# Antibody Fv design against an Acidianus AsnC family regulator

The target is an AsnC family transcriptional regulator from Acidianus (residues unprefixed below): MNLNESSGKPVSAIVLVNTDAGGEEEVYNRLREMKEVSQVFIVYGVYDVVAVVEASDMETLRNFISSSIRKIPKVRSTLTMIIMESKLQEKA

The starting Fv (heavy chain H:, light chain L:, each numbered sequentially): VH: EVKLLESGGGLVQPGGSQKLSCAASGFTLSIGYMSWVRQAPGKGLEWIGEIKAGSGITNYTPSLKDKFIISRDNAKNTLYLQMSKVRSEDTALYYCARYRKRAILYWGQGTTLTVSS VL: DIVMTQAAFSNPVTLGTSASISCRSSKSVEGTFGENQLYWYLQKPGQSPQLLIYQATNRFSGVPDRFSSSGSGTDFTLRISRVEAEDVGVYYCAQNLFDPMTFGGGTKLEIK

This is the structural model for those sequences.
Amino acid sequence: MNLNESSGKPVSAIVLVNTDAGGEEEVYNRLREMKEVSQVFIVYGVYDVVAVVEASDMETLRNFISSSIRKIPKVRSTLTMIIMESKLQEKA
Amino acid sequence: EVKLLESGGGLVQPGGSQKLSCAASGFTLSIGYMSWVRQAPGKGLEWIGEIKAGSGITNYTPSLKDKFIISRDNAKNTLYLQMSKVRSEDTALYYCARYRKRAILYWGQGTTLTVSS
Amino acid sequence: DIVMTQAAFSNPVTLGTSASISCRSSKSVEGTFGENQLYWYLQKPGQSPQLLIYQATNRFSGVPDRFSSSGSGTDFTLRISRVEAEDVGVYYCAQNLFDPMTFGGGTKLEIK
């Protein structure tokens, strides 16, 4: 990777969210309105909601997760996976 | 129906301070992402900054940082723009705006600030 | 800051014909997942801006289908087929992938 590159790209993460029982739809509806959220899903499993987030830089991303997502009513906990590299869907 | 109504413009002397207000209705401000955008006479749109009204987190155009302060009062459903040390180039129509995702979708009609020379 | 470049005037057009408005960003506005965070606004005389196109290619609700937009990365074009008198105004492109959000200088649509 060229360290001289002023990234040229935003930073992204997958945020897994646990909610209070019955809180999934409220959390989903709040996340889908947020600028940093590119996709959001209600899921079944260990977590209740998954958000794909994208921000201008890492500081913005970190602040968004800690101050915006975690403070949504009925959010109990989050797990964040920083996306280091993404690849386009292959056609073969 | 989302409505945004700006107020607090008018005539201000160079070096002075002014606080603009934006009364929001049709939604609860605390869930909103809000912006101030200005337009000098005969010029284009200039983004000033934004606030996540729930958390209070702000972001600004770097050259305007520390000159403008965006804040809100969620109990009054009102967004604010505090301006200090105004200069003639701050003469503009100031819009209150609300995002949907990354687009500014809702705009007020604006309030005019005129900085006398 | 990302610079958004537009010509100040479109070529004048005859009512009922097509117009094109170009926008170039100084840096790609394509997000990690392929969506271009490029937005088109129309400001009619004496009015606030209104959203026409979101994420480079999608018409906002209520926008006539004679408006279309194309492009990716750094080069974007708004096309208006069958131009009507009420299309007169200034068209702004804007990016909101990187902070700060930035607007182009605006392109004035002129009718012959």
């Amino acid at each position: 990777m060229n360290l001289n590159e002023s990234s040229g790209k935003p930073v992204s993460a997958i945020v897994l969210v646990n909610t209070d029982a019955g809180g999934e739809e409220e959390v989903y509806n709040r996340l889908r309105e947020m600028k940093e959220v590119s996709q959001v899903f209600i899921v079944y499993g260990v977590y209740d909601v998954v958000a794909v987030v994208e921000a201008s830089d890492m500081e913005t991303l970190r602040n968004f997760i800690s101050s915006s997502i975690r403070k949504i009513p009925k959010v109990r906990s989050t797990l964040t996976m920083i996306i280091m590299e993404s690849k386009l869907q292959e056609k073969a | 129906e989302v409505k945004l109504l700006e107020s607090g413009g008018g005539l201000v002397q160079p070096g002075g301070s002014q606080k603009l207000s934006c009364a929001a209705s049709g939604f609860t401000l605390s869930i909103g992402y809000m912006s101030w955008v200005r337009q000098a006479p005969g010029k284009g749109l200039e983004w000033i900054g934004e606030i996540k009204a729930g958390s209070g987190i702000t972001n600004y155009t770097p050259s305007l940082k520390d000159k403008f302060i965006i804040s809100r009062d969620n109990a009054k459903n009102t967004l604010y723009l505090q301006m200090s040390k105004v200069r003639s180039e701050d003469t503009a129509l100031y819009y209150c705006a609300r995002y949907r995702k990354r687009a500014i979708l809702y705009w007020g009609q604006g309030t005019t600030l005129t900085v006398s020379s | 800051d990302i610079v958004m470049t537009q010509a100040a005037f479109s070529n004048p057009v005859t009512l009922g014909t097509s117009a094109s408005i170009s926008c170039r960003s100084s840096k790609s506005v394509e997000g990690t997942f392929g969506e271009n965070q490029l937005y088109w606004y129309l400001q009619k005389p004496g009015q606030s801006p209104q959203l026409l196109i979101y994420q480079a290619t999608n018409r906002f609700s209520g926008v006539p289908d004679r408006f279309s937009s194309s492009g990716s990365g750094t080069d974007f074009t708004l096309r208006i087929s069958r131009v009507e008198a009420e299309d007169v105004g200034v068209y702004y492109c804007a990016q909101n992938l990187f902070d700060p959000m930035t607007f182009g200088g605006g392109t004035k649509l002129e009718i012959k």

All structures and outcomes here are computed predictions, and none has been measured.

## The CDRs around target K35 and E54

The first candidate combines H:K101G and L:T32S, and their predicted effect is to reduce binding sharply relative to the starting design, our initial incumbent. In CDR-H3, H:K101 hydrogen bonds to the backbone of R32 and V37, which glycine cannot reach. In CDR-L1, L:T32 hydrogen bonds to S12 and E54, and serine keeps its hydroxyl. The lysine looks like the bigger loss, but the model cannot place this candidate reliably.

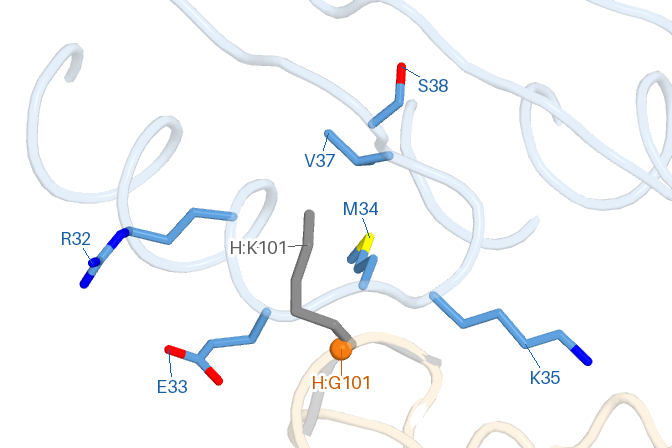
H:K101G near target R32 and V37, overlaid on the incumbent's pose, with the old side chain gray, the new one orange and target residues blue. Dashes in these pictures mark polar contacts in a single prediction; some don't hold up in repeat predictions, and the text doesn't count them.

The binder with L:F98E and L:D99H should bind much less tightly than the incumbent. In CDR-L3, L:F98 lies against the G8–P10 loop, while L:D99 forms a salt bridge with K35 and touches S56. No dependable pose emerges. Putting a charge on the packing residue and removing its neighbor's charge plausibly spoils both contacts.

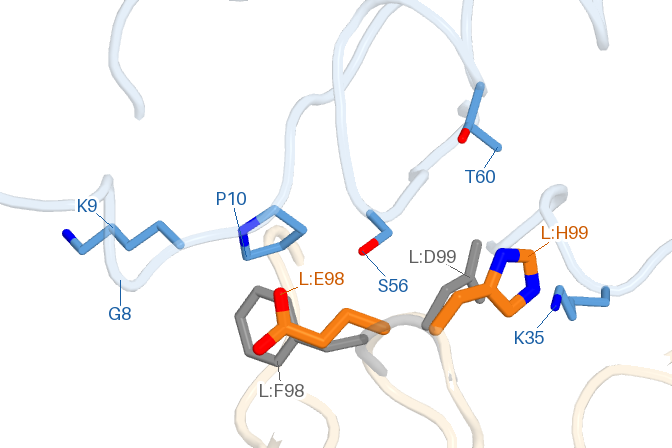
L:F98E and L:D99H near target G8–P10, K35 and S56, overlaid on the incumbent's pose.

Looking at H:Y33K with L:G31A, the predicted verdict is strongly unfavorable. The CDR-H1 ring of H:Y33 rests against M34 and K35, whereas L:G31 only grazes E54. The binding mode becomes uncertain. Lysine gives up a flat packing surface and brings positive charge near K35, though the alanine could also contribute.

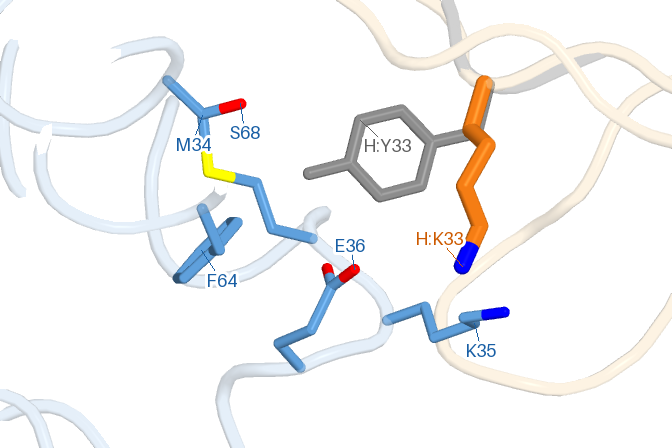
H:Y33K near target M34, K35 and E36, overlaid on the incumbent's pose.

For H:I31Q with H:Y33W, predicted affinity declines steeply. H:I31 makes only marginal contact with R30, so suspicion falls on the tryptophan, which may be too bulky beside M34 and K35. With two mutations and no trustworthy pose, that remains a guess.

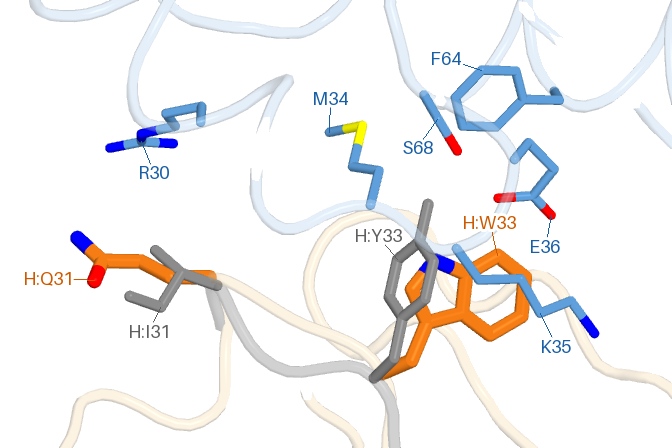
H:I31Q and H:Y33W near target R30, M34 and K35, overlaid on the incumbent's pose.

## CDR-H1, CDR-H2 and the light-chain loops

What H:I31L with L:D99S does in the prediction is weaken binding. The leucine is a conservative swap at the edge of the site, while serine cannot reproduce the salt bridge from L:D99 to K35. The lost charge seems the likelier cause, although the complex is not confidently modelled.

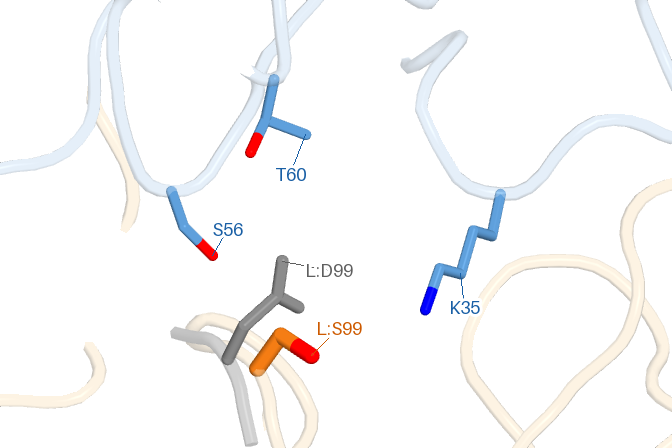
L:D99S near target K35, S56 and T60.

A binder carrying H:I57N and L:L97P should hold the target less tightly than the incumbent. H:I57 in CDR-H2 leans on helix residue S67, and L:L97 in CDR-L3 on P10. Asparagine is more polar and proline shorter and more rigid, so either could loosen the packing. The pose is too uncertain to say which.

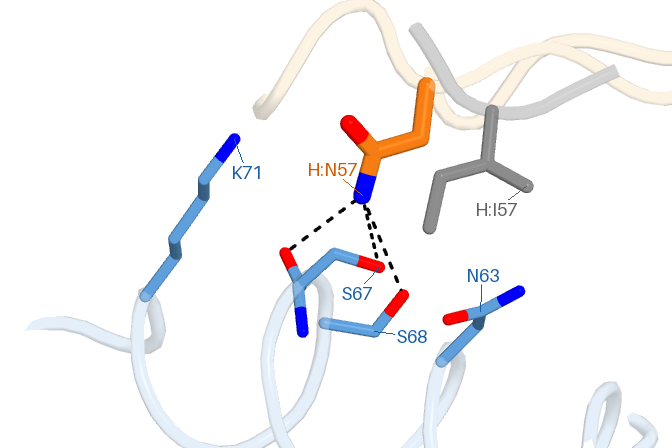
H:I57N near target N63, S67 and S68.

On H:S55T with L:G31P, the computed verdict is heavily unfavorable. H:S55 just brushes S67 and S68, and L:G31 does the same with E54, so direct contacts explain little, and there is no reliable new pose. Proline may forbid a backbone shape that CDR-L1 needs to present L:T32.

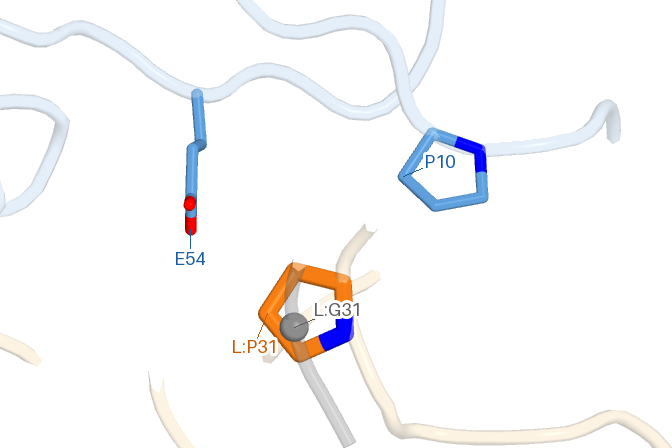
L:G31P near target P10 and E54.

With L:T32N alone, predicted affinity improves greatly, making this candidate the incumbent. Like threonine, asparagine hydrogen bonds to S12 and E54 and keeps a backbone bond to E54. It also nestles against P10, hydrogen bonds to that residue's backbone, and adds a bond from its own backbone to S86. Nearby, L:K27 gains a hydrogen bond to the G8 backbone and L:F33 gains contact with E54. An amide reaches farther than a hydroxyl and has separate donor and acceptor groups, which probably suits these closely spaced polar partners.

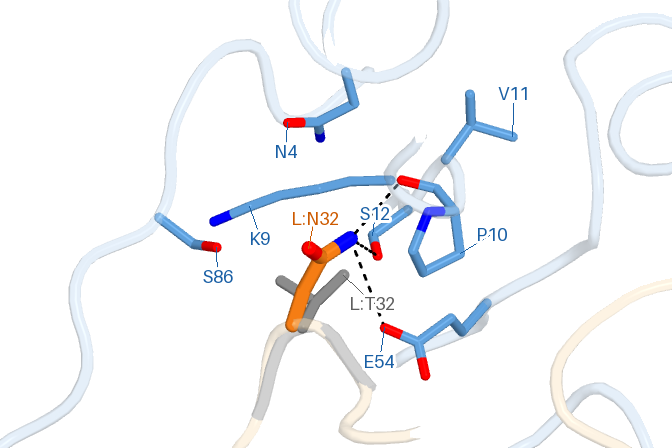
L:T32N among target P10, S12, E54 and S86.

## Charged contacts in CDR-H3 and CDR-L3

The expected effect of H:I31Y with L:D99T is a large drop in binding. The tyrosine finds no stable partner in place of the faint R30 contact. L:T99 retains the backbone hydrogen bond to S56 but loses the packing there and the K35 salt bridge. A new hydrogen bond from H:Y33 to K35 and contact between L:F98 and G8 do not compensate, which suggests the carboxylate matters.

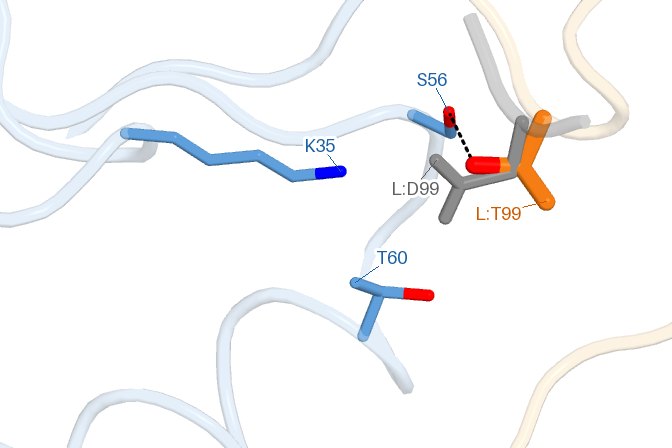
L:D99T near target K35, S56 and T60.

The binder with H:R102D and L:G31Y should bind far more weakly than the incumbent. H:R102 lies along K35 and hydrogen bonds to the backbone of both K35 and E54. Aspartate is too short for that job and cannot donate to carbonyls, while tyrosine adds bulk where L:G31 skims P10 and E54. Either might explain why no convincing pose is found.

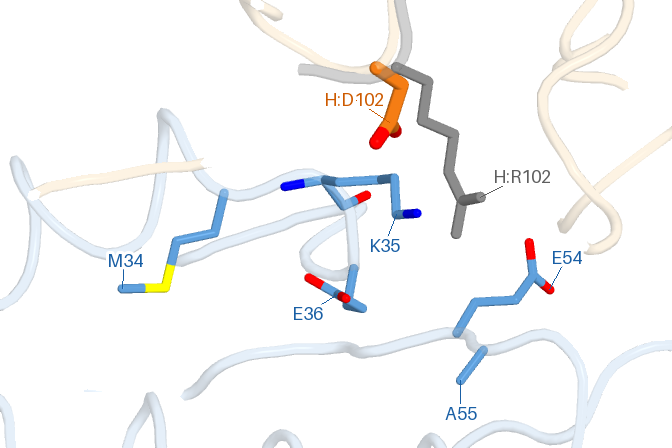
H:R102D near target K35, E36 and E54, overlaid on the incumbent's pose.

For H:K101E with L:D99L, the predicted verdict is decidedly unfavorable. In the incumbent, H:K101 hydrogen bonds to the backbone of R32, M34 and V37 and rests against E33. Glutamate would likely be repelled by those carbonyls and by E33, and leucine cannot pair with the charge on K35. The model settles on no arrangement, so the costs cannot be separated.

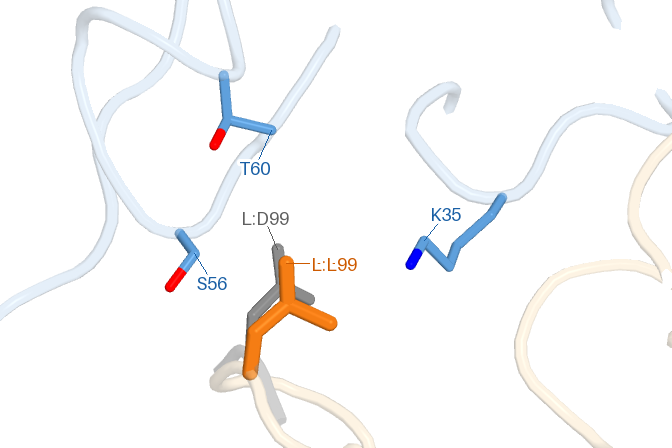
L:D99L near target K35, S56 and T60, overlaid on the incumbent's pose.

## The light chain against target P10 and the strands

For L:L97P on its own, predicted affinity falls sharply, and the pose becomes unreliable. Paired with H:I57N earlier, this mutation was ambiguous, but here it is enough to do the damage. Proline probably gives up the leucine's contact with P10, and it may distort the loop carrying L:F98 and L:D99.

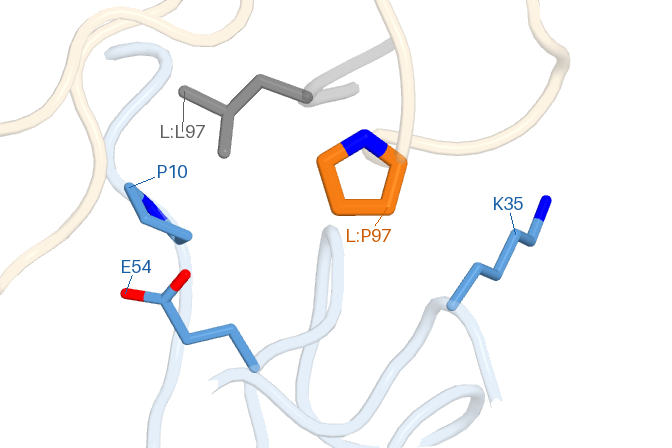
L:L97P near target P10, K35 and E54.

Together, L:N32R and L:F33Y are predicted to cut binding severely. Arginine is much longer than the asparagine that fits among P10, S12 and E54. L:F33 sits against S12, S38, V52, E54 and I83, a partly hydrophobic patch where an added hydroxyl may lack room or a partner. Without a credible pose, both remain suspects.

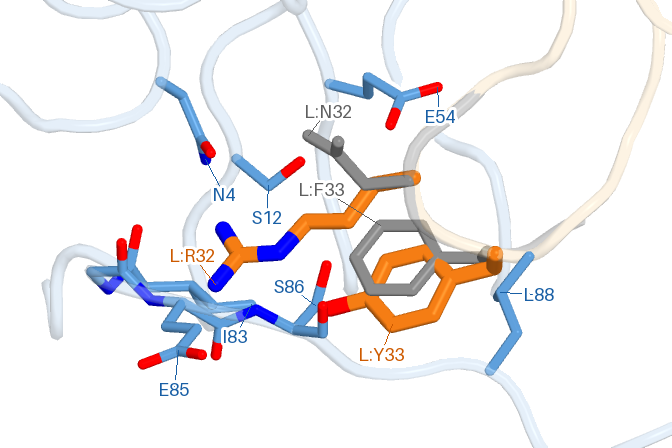
L:N32R and L:F33Y near target S12, E54 and I83, overlaid on the incumbent's pose.

A binder with L:F33K and L:L97K should bind far less well than the incumbent. The mutations replace the hydrophobic side chains facing V52, I83 and P10 with flexible, charged ones. The model cannot position the complex with confidence, consistent with the cost of burying charge against nonpolar surface.

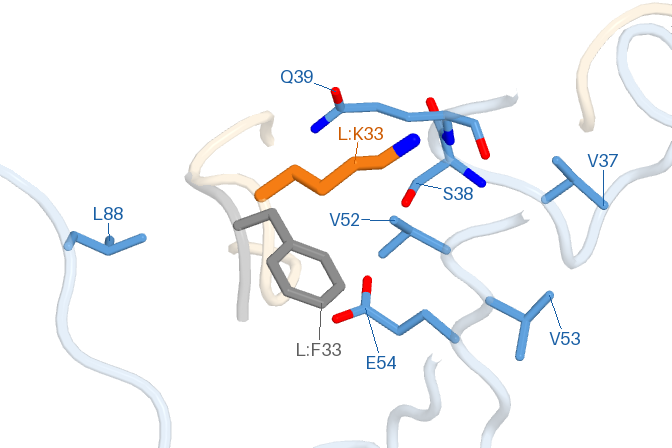
L:F33K near target S38, V52 and E54, overlaid on the incumbent's pose.

## The target's helices and CDR-L1

Looking at H:G32Y with H:G54F, the predicted verdict is favorable, and both carry forward into the new incumbent. Neither glycine has a persistent target contact. The CDR-H2 phenylalanine now settles against R30, K71, I72 and P73, whose aliphatic portions can accommodate a ring, while H:Y32 still has no regular partner. H:Y33 also gains contact with E36, and H:S55 meets S67 and hydrogen bonds to S68. The contacts point toward H:F54, but neither mutation is tested alone.

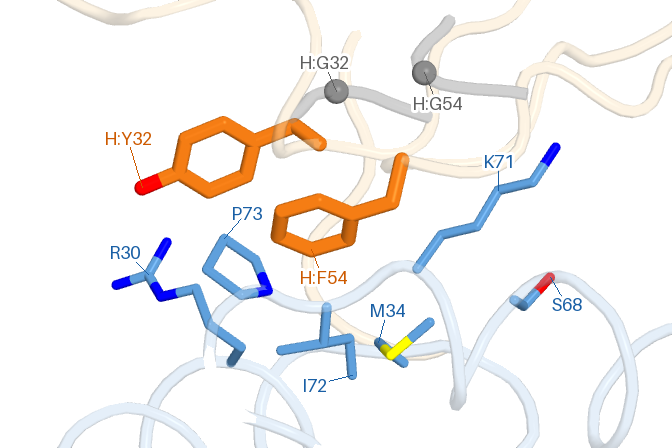
H:G32Y and H:G54F with target R30, K71, I72 and P73.

For L:N32M, computed affinity declines. Methionine keeps the backbone hydrogen bond to E54 and lies against I83, E85 and S86, but gives up the side-chain bonds to P10, S12 and E54. L:F33 also loses its E54 contact, although L:F98 picks up G8. Extra packing apparently cannot replace the amide's hydrogen bonds.

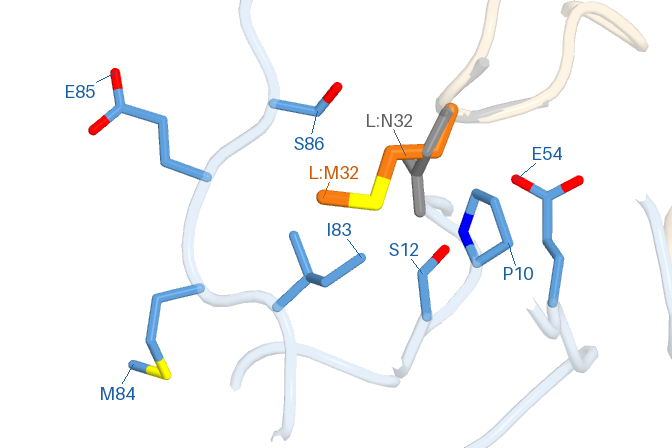
L:N32M among target P10, S12, E54, I83 and S86.

The modelled effect of L:N32Y with L:F98Q is a major loss of binding, with no clear pose. Tyrosine is probably too large to reproduce the asparagine's bonding, and glutamine removes the ring that covers K9, P10 and S56 in the incumbent. Either change could be responsible.

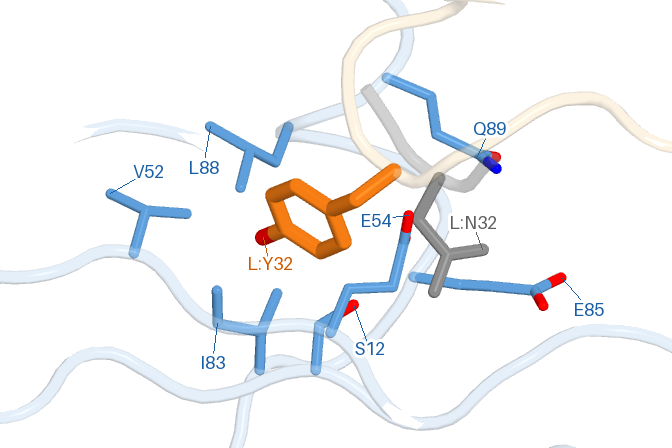
L:N32Y near target S12, E54 and I83, overlaid on the incumbent's pose.

The binder with H:R100H and L:E30Q should bind more tightly than the incumbent, and it takes over. In CDR-H3, the arginine's salt bridge with E33 gives way to a histidine that both hydrogen bonds to E33 and rests against it. H:Y32 now touches E33 too. The CDR-L1 position has no lasting target contact as either glutamate or glutamine. A snugger fit around E33 may explain the gain, but an indirect effect of removing the light-chain charge cannot be excluded.

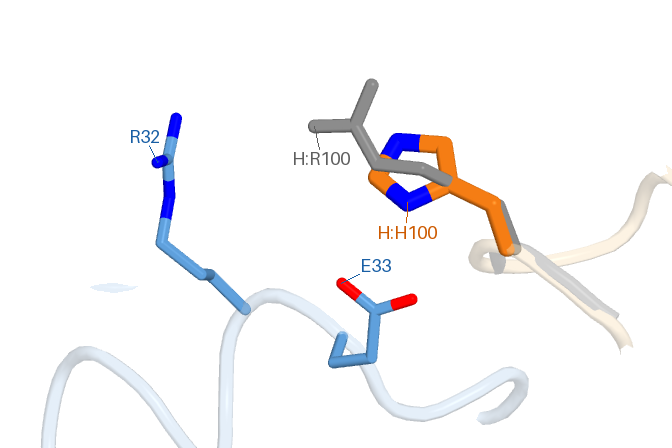
H:R100H beside target R32 and E33.

## What this target wants from a binder

That candidate is the best overall. It carries H:G32Y, H:G54F, H:R100H, L:E30Q and L:T32N, has a confidently modelled interface, and is predicted to bind far better than the starting design.

Its sequence: VH: EVKLLESGGGLVQPGGSQKLSCAASGFTLSIYYMSWVRQAPGKGLEWIGEIKAFSGITNYTPSLKDKFIISRDNAKNTLYLQMSKVRSEDTALYYCARYHKRAILYWGQGTTLTVSS VL: DIVMTQAAFSNPVTLGTSASISCRSSKSVQGNFGENQLYWYLQKPGQSPQLLIYQATNRFSGVPDRFSSSGSGTDFTLRISRVEAEDVGVYYCAQNLFDPMTFGGGTKLEIK

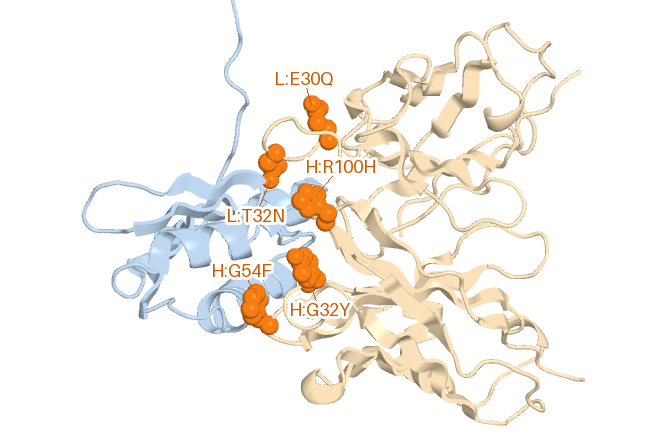
The final complex, with the target pale blue, the binder pale orange and side chains that differ from the start shown as orange spheres.

The predictions favor complementary charges around the target's K35–E36 loop: acids at H:E50 and L:D99 for K35, and H:K52 for E36. Long, basic side chains at H:K101 and H:R102 bond to the target backbone. The best-supported single choice is a compact amide at L:N32, linking P10, S12 and E54.

They also favor rings and nonpolar side chains around that polar network: H:Y33 over M34–E36, L:F33 against V52 and I83, and L:L97 and L:F98 at P10. H:F54 beside K71–P73, and H:H100 with H:Y32 at E33, extend the interface, though each arrives as part of a pair of mutations.

The clearest things to avoid are proline at L:97 and methionine at L:32. Paired mutations also argue, less directly, against removing the charge of L:D99, making H:101 or H:102 acidic, replacing L:G31, or putting charged or polar groups on the hydrophobic contacts.